Nanobody changes against a ribosomal subunit interface protein

The target was the ribosomal subunit interface protein of an unclassified Candidatus Peregrinibacteria organism, possibly just one domain of it.

Target sequence: MHLEVVEFGFNLSGLQKEYLEKKITTLTRLLGRINPIDEETLECKINLTRDETKSDLDRYLVRAVLYLPGRRTLEAEVREISPEVGIDRIKDKLEEQIRKLKTRLQEQGRWKKAGSEVIEETE

Starting nanobody, numbered sequentially along the chain: DVQLVESGGGLVQPGGSLRLSCAASESIAGISTLAWYRQGPGEQRELVAVILDTGFTVYADSVKGRFTISRDNAKNMVYLLMSNLRPEDTAVYYCNRHRGTPWGQGTQVTVSS

Modelled complex:
């Protein structure tokens, strides 16, 4: 996965950057289970902004775009008290969207399999 | 989904201390982010403190230096140690995971001068 991180209004520490990379790269395993995806073609762009006009509770705007094969994208945005909490929430939001995508693809696969050479169900 | 039940609230004088507890219905070892929230009279529910599975903590500015969040994964407990309490800390306190289950009933903390 190619991960692009853009910071505005602050700089991530080395530990924060490691946390971000670790959390976001876990999504590649979930995507691989849904569809055989070349991990090198996966791109994720993360924008983190420290917004001094917001309260401490909403100080950090975190936006993510995950680019999937077939010109499909998944997006998430949160405001949080810290970059780490924001990244954790972003990962969870993208994960939920990936699970919903998995369900749709499995339903399409069942209907395609009913018309294919491989029959999993007699219906 | 994990259910979280808050306890340990009560009436305390300004400058006093109180420890809130949060009991989980299932293991919390796999939960990345656990937090305490509060809702004062006529106010919206707001974040107070967060603890990550790495042990990293972050606090709202209004409570920094006075409150300490901790988690005990072996006991499935989250704690909020509150010290040097002020009348403005009067609220119903809630524990939740970041993407959590429905809110519990909370526990009332009243700081009366």
């Amino acid at each position: 996965m190619h991960l692009e991180v853009v910071e505005f209004g602050f700089n991530l520490s080395g530990l924060q950057k490691e946390y971000l990379e670790k959390k976001i790269t876990t999504l590649t395993r979930l995507l691989g289970r849904i569809n055989p995806i070349d991990e090198e073609t996966l791109e994720c762009k993360i924008n983190l902004t420290r917004d001094e006009t917001k309260s401490d509770l909403d100080r950090y705007l975190v936006r993510a775009v995950l680019y999937l094969p077939g010109r499909r994208t998944l997006e998430a945005e949160v405001r949080e008290i810290s970059p780490e909490v924001g990244i954790d929430r972003i990962k969870d939001k993208l994960e939920e969207q990936i699970r919903k995508l998995k369900t749709r693809l499995q339903e399409q696969g069942r209907w395609k399999k009913a018309g294919s050479e491989v029959i999993e169900e007699t219906e | 989904d994990v259910q979280l039940v808050e306890s340990g609230g009560g009436l305390v004088q300004p400058g006093g201390s109180l420890r809130l507890s949060c009991a989980a219905s299932e293991s919390i070892a796999g939960i990345s982010t656990l937090a305490w929230y509060r809702q004062g009279p006529g106010e919206q529910r707001e974040l107070v403190a967060v603890i990550l599975d790495t042990g990293f903590t972050v606090y709202a500015d209004s409570v920094k230096g006075r409150f300490t969040i901790s988690r005990d994964n072996a006991k499935n407990m989250v704690y909020l140690l509150m010290s040097n309490l002020r009348p403005e800390d009067t609220a119903v306190y809630y524990c939740n995971r970041h993407r959590g289950t429905p809110w519990g009933q909370g526990t009332q903390v009243t700081v009366s001068s």

All structures and shifts in binding below were computed, not measured.

1. The first candidate changed the nanobody's valine 58 to glutamine, arginine 99 to glycine and threonine 101 to glycine. Val58 in CDR2 had rested on the target's Ile81 and Ser82. In CDR3, Arg99 had grazed target Asp92, and Thr101 had no lasting contact. Predicted binding was about unchanged, so the starting design remained the parent sequence. Gln58 covered the same patch as valine, Gly99 brushed target Arg89, and Gly101 stayed clear.

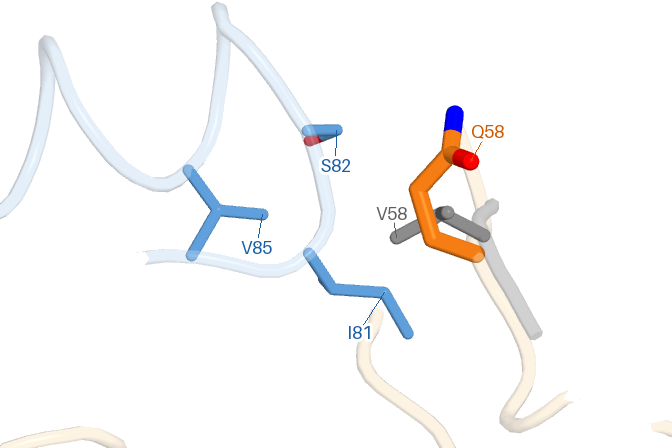
Valine 58 to glutamine, with the old side chain gray, the new one orange, and target Ile81, Ser82 and Val85 blue. Here and below, any dashes link polar atoms that lie close in one sampled model; the text goes by what most predictions agree on, which may be fewer bonds.

2. Phenylalanine 56 to tyrosine added a hydroxyl to a CDR2 ring that lay against target Glu84. The candidate ranked far worse and had no reliable binding pose. The hydroxyl may have lacked room or a hydrogen-bonding partner.

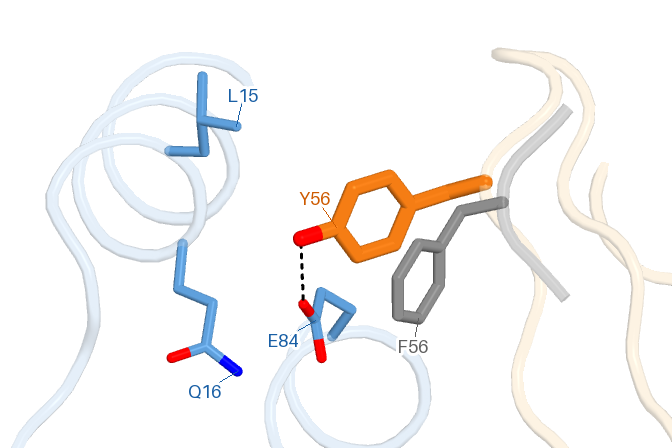
Phenylalanine 56 to tyrosine near target Leu15, Gln16 and Glu84.

3. Phenylalanine 56 to tyrosine was paired with valine 58 to glutamine, altering the contacts with target Glu84, Ile81 and Ser82. This was predicted to diminish binding greatly. Again no dependable pose emerged, so Gln58 did not rescue Tyr56.

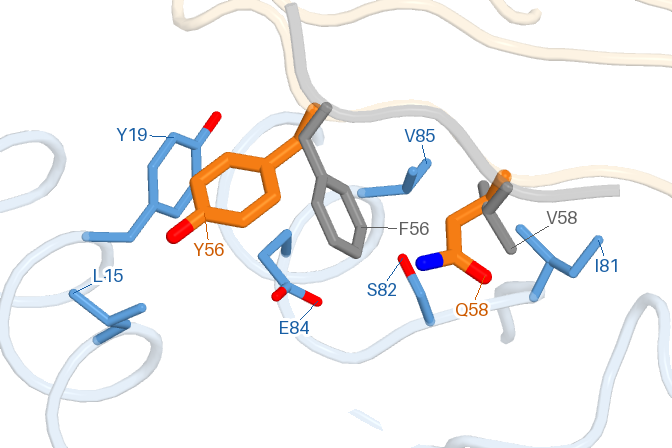
Valine 58 to glutamine and phenylalanine 56 to tyrosine, with target Leu15, Tyr19, Ile81, Ser82, Glu84 and Val85.

4. Three CDR2 side chains were trimmed: aspartate 53 to serine, phenylalanine 56 to glycine and valine 58 to glycine. Asp53 had only skimmed target Lys23, while the others covered Glu84, Ile81 and Ser82. The modelled interaction got weaker, and the nanobody shifted. Ser53 and Gly56 held no contact, and Gly58 grazed target Asp56, Leu57 and Ile81. Binder Leu47 and Val50 reached target Leu57, and Val50 also met Ile81, but CDR1 lost its hydrogen bonds to Lys23 and Asp88. The missing bulk had probably helped seat the nanobody.

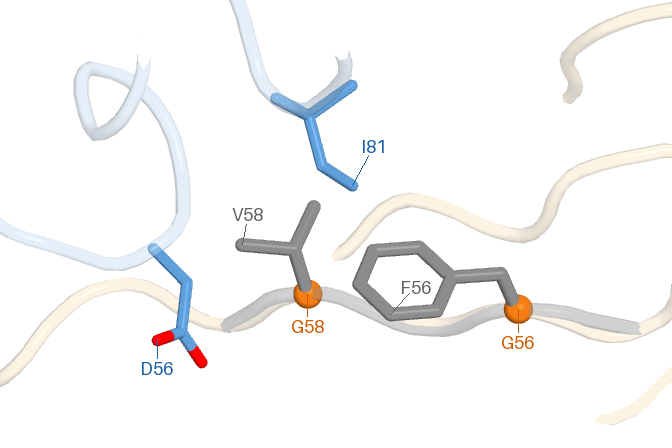
Valine 58 and phenylalanine 56 to glycine, with the old binder overlaid on the new pose by target Asp56 and Ile81.

5. This candidate combined serine 32 to lysine, aspartate 53 to serine and histidine 98 to phenylalanine. Ser32 in CDR1 had hydrogen-bonded to target Lys23 and Asp88, and Asp53 had brushed Lys23. His98 in CDR3 had hydrogen-bonded to target Glu80 and lain against Arg89. The set was expected to hurt badly, and its placement was uncertain. Phenylalanine cannot make histidine's side-chain hydrogen bonds, though no single change could be blamed.

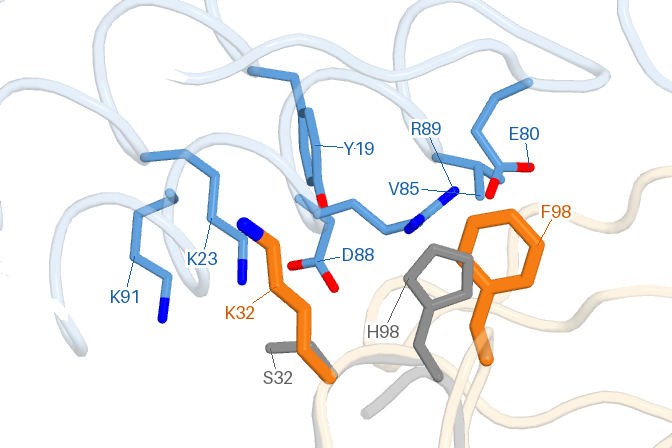
Histidine 98 to phenylalanine and serine 32 to lysine, overlaid on the parent's pose with target Tyr19, Lys23, Glu80, Val85, Asp88, Arg89 and Lys91.

6. Valine 58 to methionine lengthened the side chain over target Ile81 and Ser82. It ranked much worse, with no trustworthy pose. Both residues are hydrophobic, so shape or flexibility may have mattered more than greasiness.

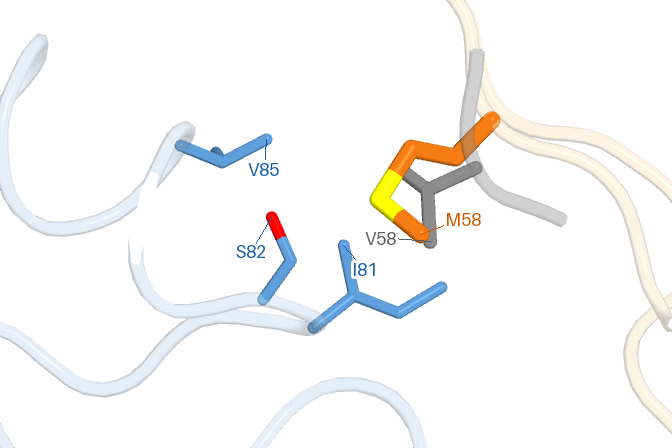
Valine 58 to methionine beside target Ile81, Ser82 and Val85.

7. Valine 58 to glutamine was tried alone at that same patch. Predicted binding fell sharply, and the nanobody could not be placed with confidence. Candidate 1 had tolerated this change alongside two CDR3 glycines, so its effect apparently depended on the rest of the sequence.

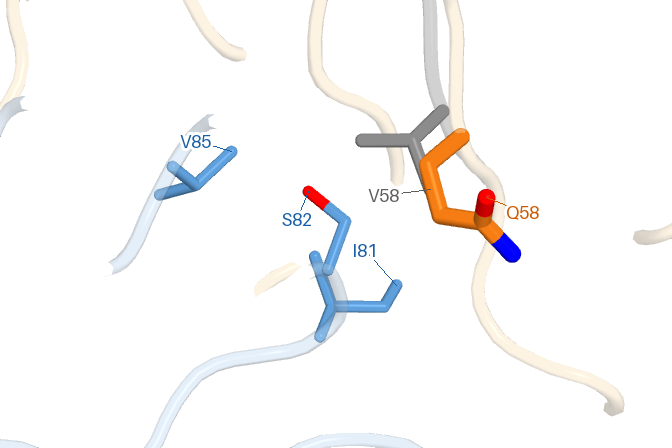
Valine 58 to glutamine beside target Ile81, Ser82 and Val85.

8. Serine 32 to lysine, by itself, replaced the hydrogen-bonding partner of target Lys23 and Asp88. The modelled interaction got far weaker, leaving no convincing pose. Lysine could in principle pair with Asp88, but it was probably too long here and may have been repelled by Lys23.

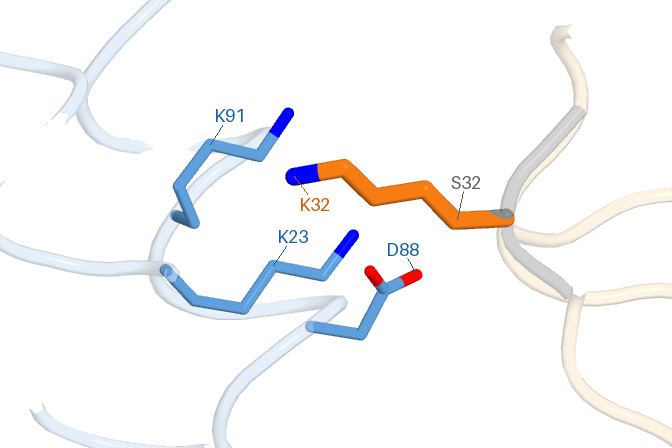
Serine 32 to lysine, overlaid on the parent's pose with target Lys23, Asp88 and Lys91.

9. Histidine 98 to tyrosine enlarged the ring that met target Glu80 and Arg89. This was predicted to diminish binding severely, and the pose became unreliable. Tyrosine can donate a hydrogen bond, but its hydroxyl sits farther out and may have missed Glu80.

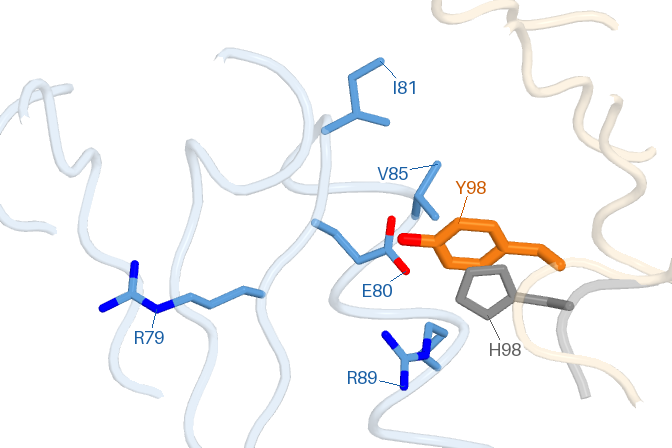
Histidine 98 to tyrosine, overlaid on the parent's pose with target Arg79, Glu80, Ile81, Val85 and Arg89.

10. Arginine 99 to tyrosine replaced a residue that had only grazed target Asp92. The candidate ranked better and became the parent sequence. Tyr99 settled against target Arg89, which His98 no longer packed against. Aromatic rings pair well with arginine, and removing a positive charge near Arg89 may also have helped.

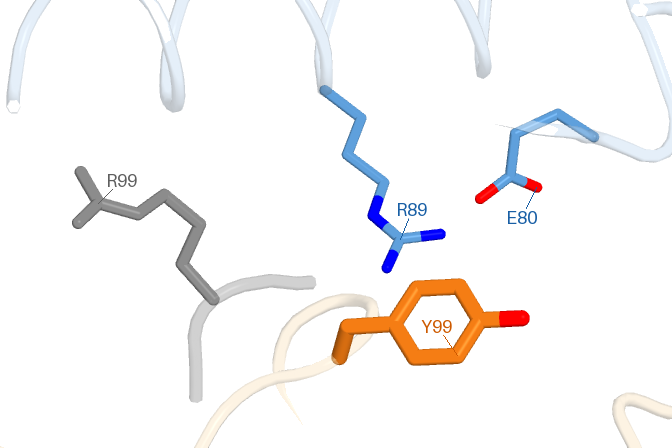
Arginine 99 to tyrosine, with the old binder overlaid on the new pose by target Glu80 and Arg89.

11. Next came serine 32 to phenylalanine, threonine 33 to valine and histidine 98 to glycine. Ser32 had hydrogen-bonded to target Lys23 and Asp88, Thr33 to Asp88, and His98 to Glu80. Together the changes were expected to hurt greatly, and no clear pose was found. None of the new side chains could form hydrogen bonds, which plausibly left those target charges without partners.

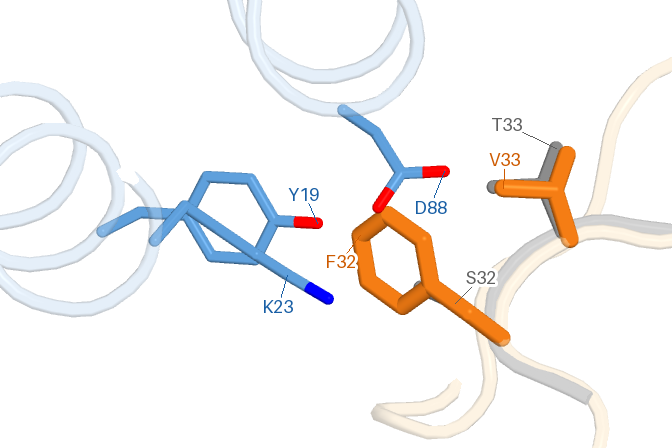
Serine 32 to phenylalanine and threonine 33 to valine, overlaid on the parent's pose with target Tyr19, Lys23 and Asp88.

12. Threonine 33 to alanine came with valine 58 to glutamine and tyrosine 99 to glycine. The old residues had, respectively, hydrogen-bonded to target Asp88, rested on Ile81 and lain against Arg89. The combination was predicted to boost binding, and all three changes entered the parent sequence. Ala33 and Gly99 only brushed Asp88 and Arg89, while Gln58 covered Ile81 and Ser82, and His98 regained Arg89. Credit could not be divided, but Thr33's hydrogen bond was dispensable here. As in candidate 1, Gln58 was tolerated alongside Gly99.

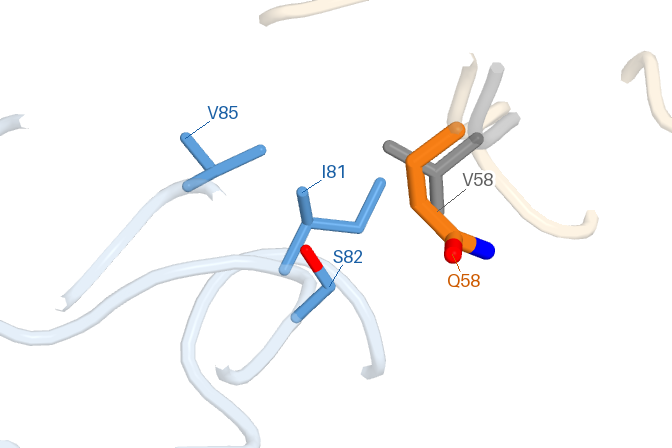
Valine 58 to glutamine with target Ile81, Ser82 and Val85.

13. Serine 32 to threonine and glycine 99 to glutamate altered the partner of target Lys23 and Asp88 and a light contact with Arg89. The pair ranked far worse and gave no dependable pose. Threonine's extra methyl may have crowded the site, or glutamate may have been repelled by target Asp92, but neither change was tested alone.

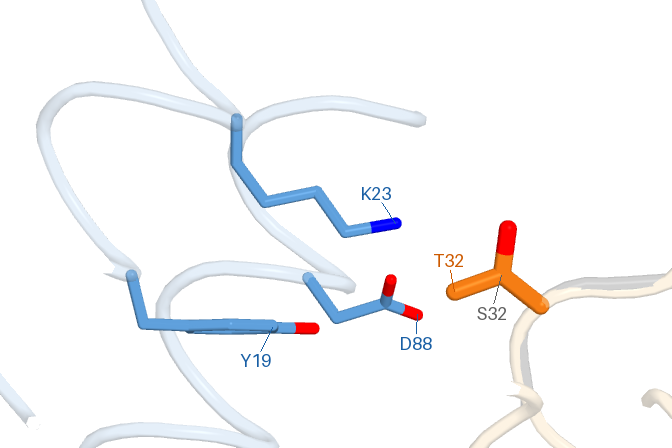
Serine 32 to threonine, overlaid on the parent's pose with target Tyr19, Lys23 and Asp88.

14. Arginine 97 to tyrosine changed a CDR3 residue with no persistent target contact. The modelled interaction got much weaker, and the placement was doubtful. The contacts did not explain this, though Arg97 might have supported the loop or complemented nearby acidic target residues.

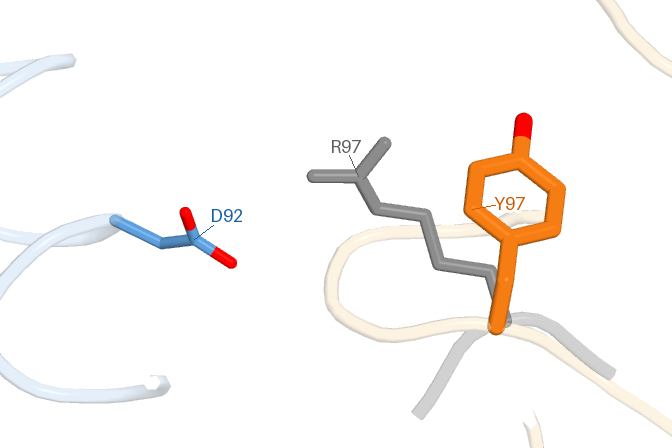
Arginine 97 to tyrosine, overlaid on the parent's pose with target Asp92.

15. Serine 32 to asparagine accompanied leucine 52 to valine. Ser32 had bonded to target Lys23 and Asp88, and Leu52 in CDR2 had leaned on Glu84. This was predicted to diminish binding greatly, and no credible pose remained. Asparagine may have been too large, valine too short, or both.

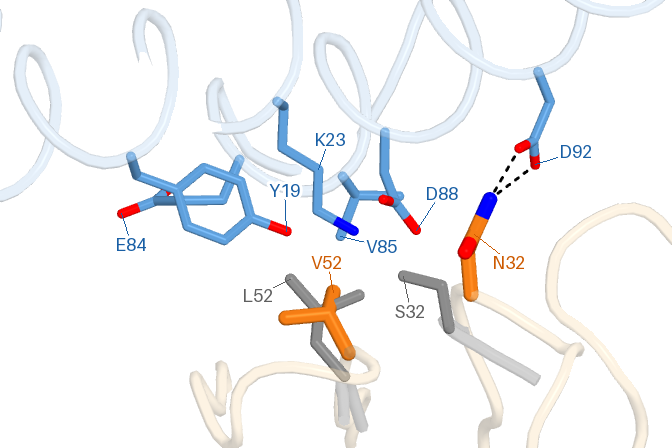
Serine 32 to asparagine and leucine 52 to valine, with target Tyr19, Lys23, Glu84, Val85, Asp88 and Asp92.

16. Tyrosine 59 to leucine was combined with threonine 101 to glycine. Tyr59 in CDR2 had skimmed target Ile81, and Thr101 had no steady partner. The changes were expected to help, and both joined the parent sequence. Leu59 still only skimmed Ile81 and Gly101 stayed clear, but binder Leu52 now also lay against target Asp88. Any benefit was probably indirect, perhaps through slightly repositioned loops.

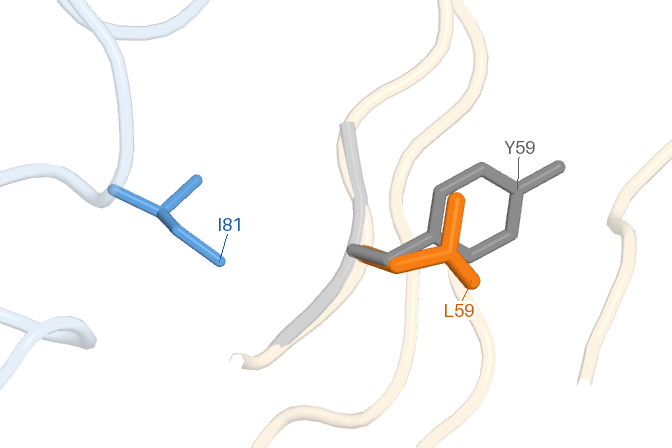
Tyrosine 59 to leucine beside target Ile81.

17. Leucine 52 to tyrosine put a ring where leucine had rested on target Glu84 and Asp88. It ranked much worse, without a reliable pose. The rigid, larger side chain probably did not fit against this helix.

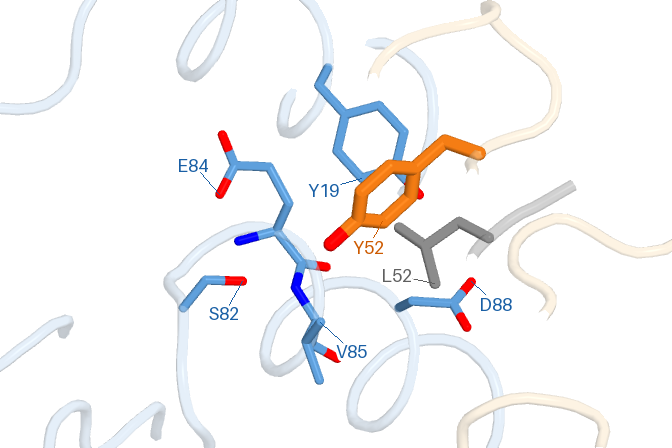
Leucine 52 to tyrosine among target Tyr19, Ser82, Glu84, Val85 and Asp88.

18. Alanine 33 to lysine extended a side chain that had lightly touched target Asp88. The modelled interaction got far weaker, and the nanobody took a different pose. There Lys33 formed salt bridges with target Asp58 and Glu80, hydrogen-bonded to the backbone of Leu57 and Arg79, and lay against Leu57. Lysine probably did not fit the original arrangement, and its attractive new contacts did not make up for abandoning it.

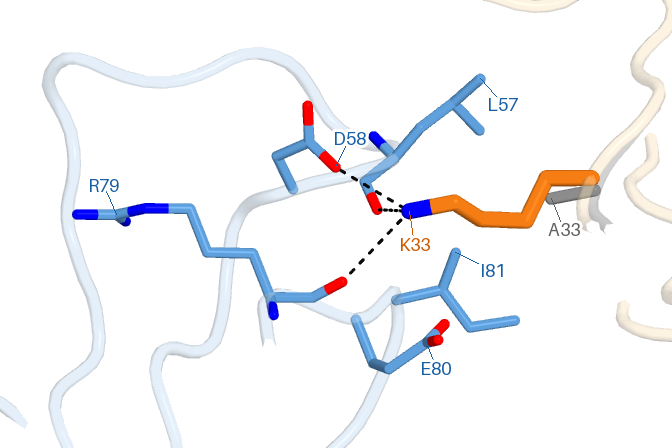
Alanine 33 to lysine, with the old binder overlaid on the new pose by target Leu57, Asp58, Arg79, Glu80 and Ile81.

19. Phenylalanine 56 to asparagine, glutamine 58 to methionine and histidine 98 to tyrosine were made together. Phe56 had covered target Ser82, Glu84 and Val85, Gln58 had covered Ile81 and Ser82, and His98 had engaged Glu80 and Arg89. The set was expected to hurt badly, and the pose was uncertain. Met58 and Tyr98 had each fared poorly in the starting design, and asparagine presumably gave up the ring's broad contact.

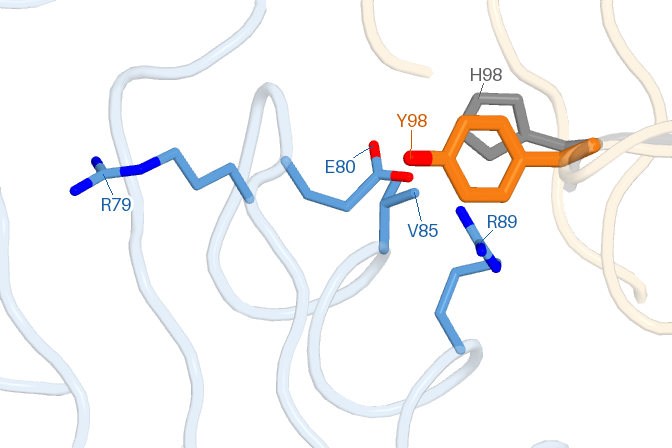
Histidine 98 to tyrosine, overlaid on the parent's pose with target Arg79, Glu80, Val85 and Arg89.

The best design was candidate 16, which ranked far better than the start and had a confidently predicted interface. It carried threonine 33 to alanine, valine 58 to glutamine, tyrosine 59 to leucine, arginine 99 to glycine and threonine 101 to glycine.

Final sequence: DVQLVESGGGLVQPGGSLRLSCAASESIAGISALAWYRQGPGEQRELVAVILDTGFTQLADSVKGRFTISRDNAKNMVYLLMSNLRPEDTAVYYCNRHGGGPWGQGTQVTVSS

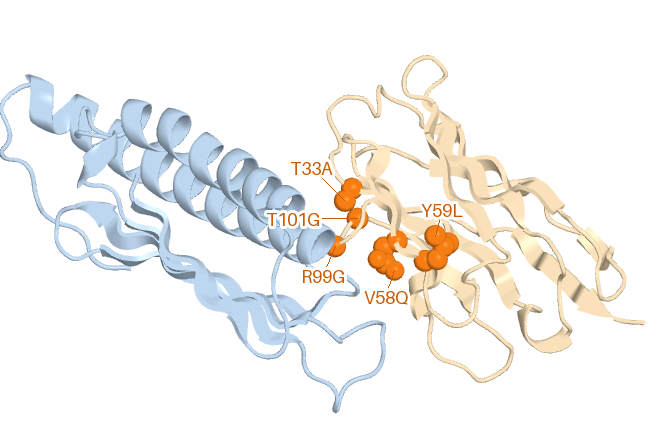
The whole final complex, with the target pale blue, the binder pale orange and side chains that differ from the start as orange spheres.

The predictions favored a mostly hydrophobic binder surface over target residues 81 to 88. Binder Leu47 rested on Ile81, Val50 on Val85, Leu52 on Glu84 and Asp88, and Phe56 on Ser82, Glu84 and Val85. Position 58 covered Ile81 and Ser82 with valine or glutamine, though glutamine was tolerated only in designs with Gly99. Binder Asp61 also made a backbone hydrogen bond with target Asp56, despite their like charges.

They also favored two compact polar anchors on the binder: Ser32 hydrogen-bonding to target Asp88, and His98 hydrogen-bonding to Glu80 while lying against Arg89. Every candidate that replaced either ranked far worse, although many carried other changes too. Position 33 suited a small residue, and position 99 could take tyrosine or, in combination, glycine.

The changes to avoid, by these predictions, were lysine at binder position 32 or 33, tyrosine at 52, 56, 97 or 98, methionine at 58, and stripping CDR2 of its bulk.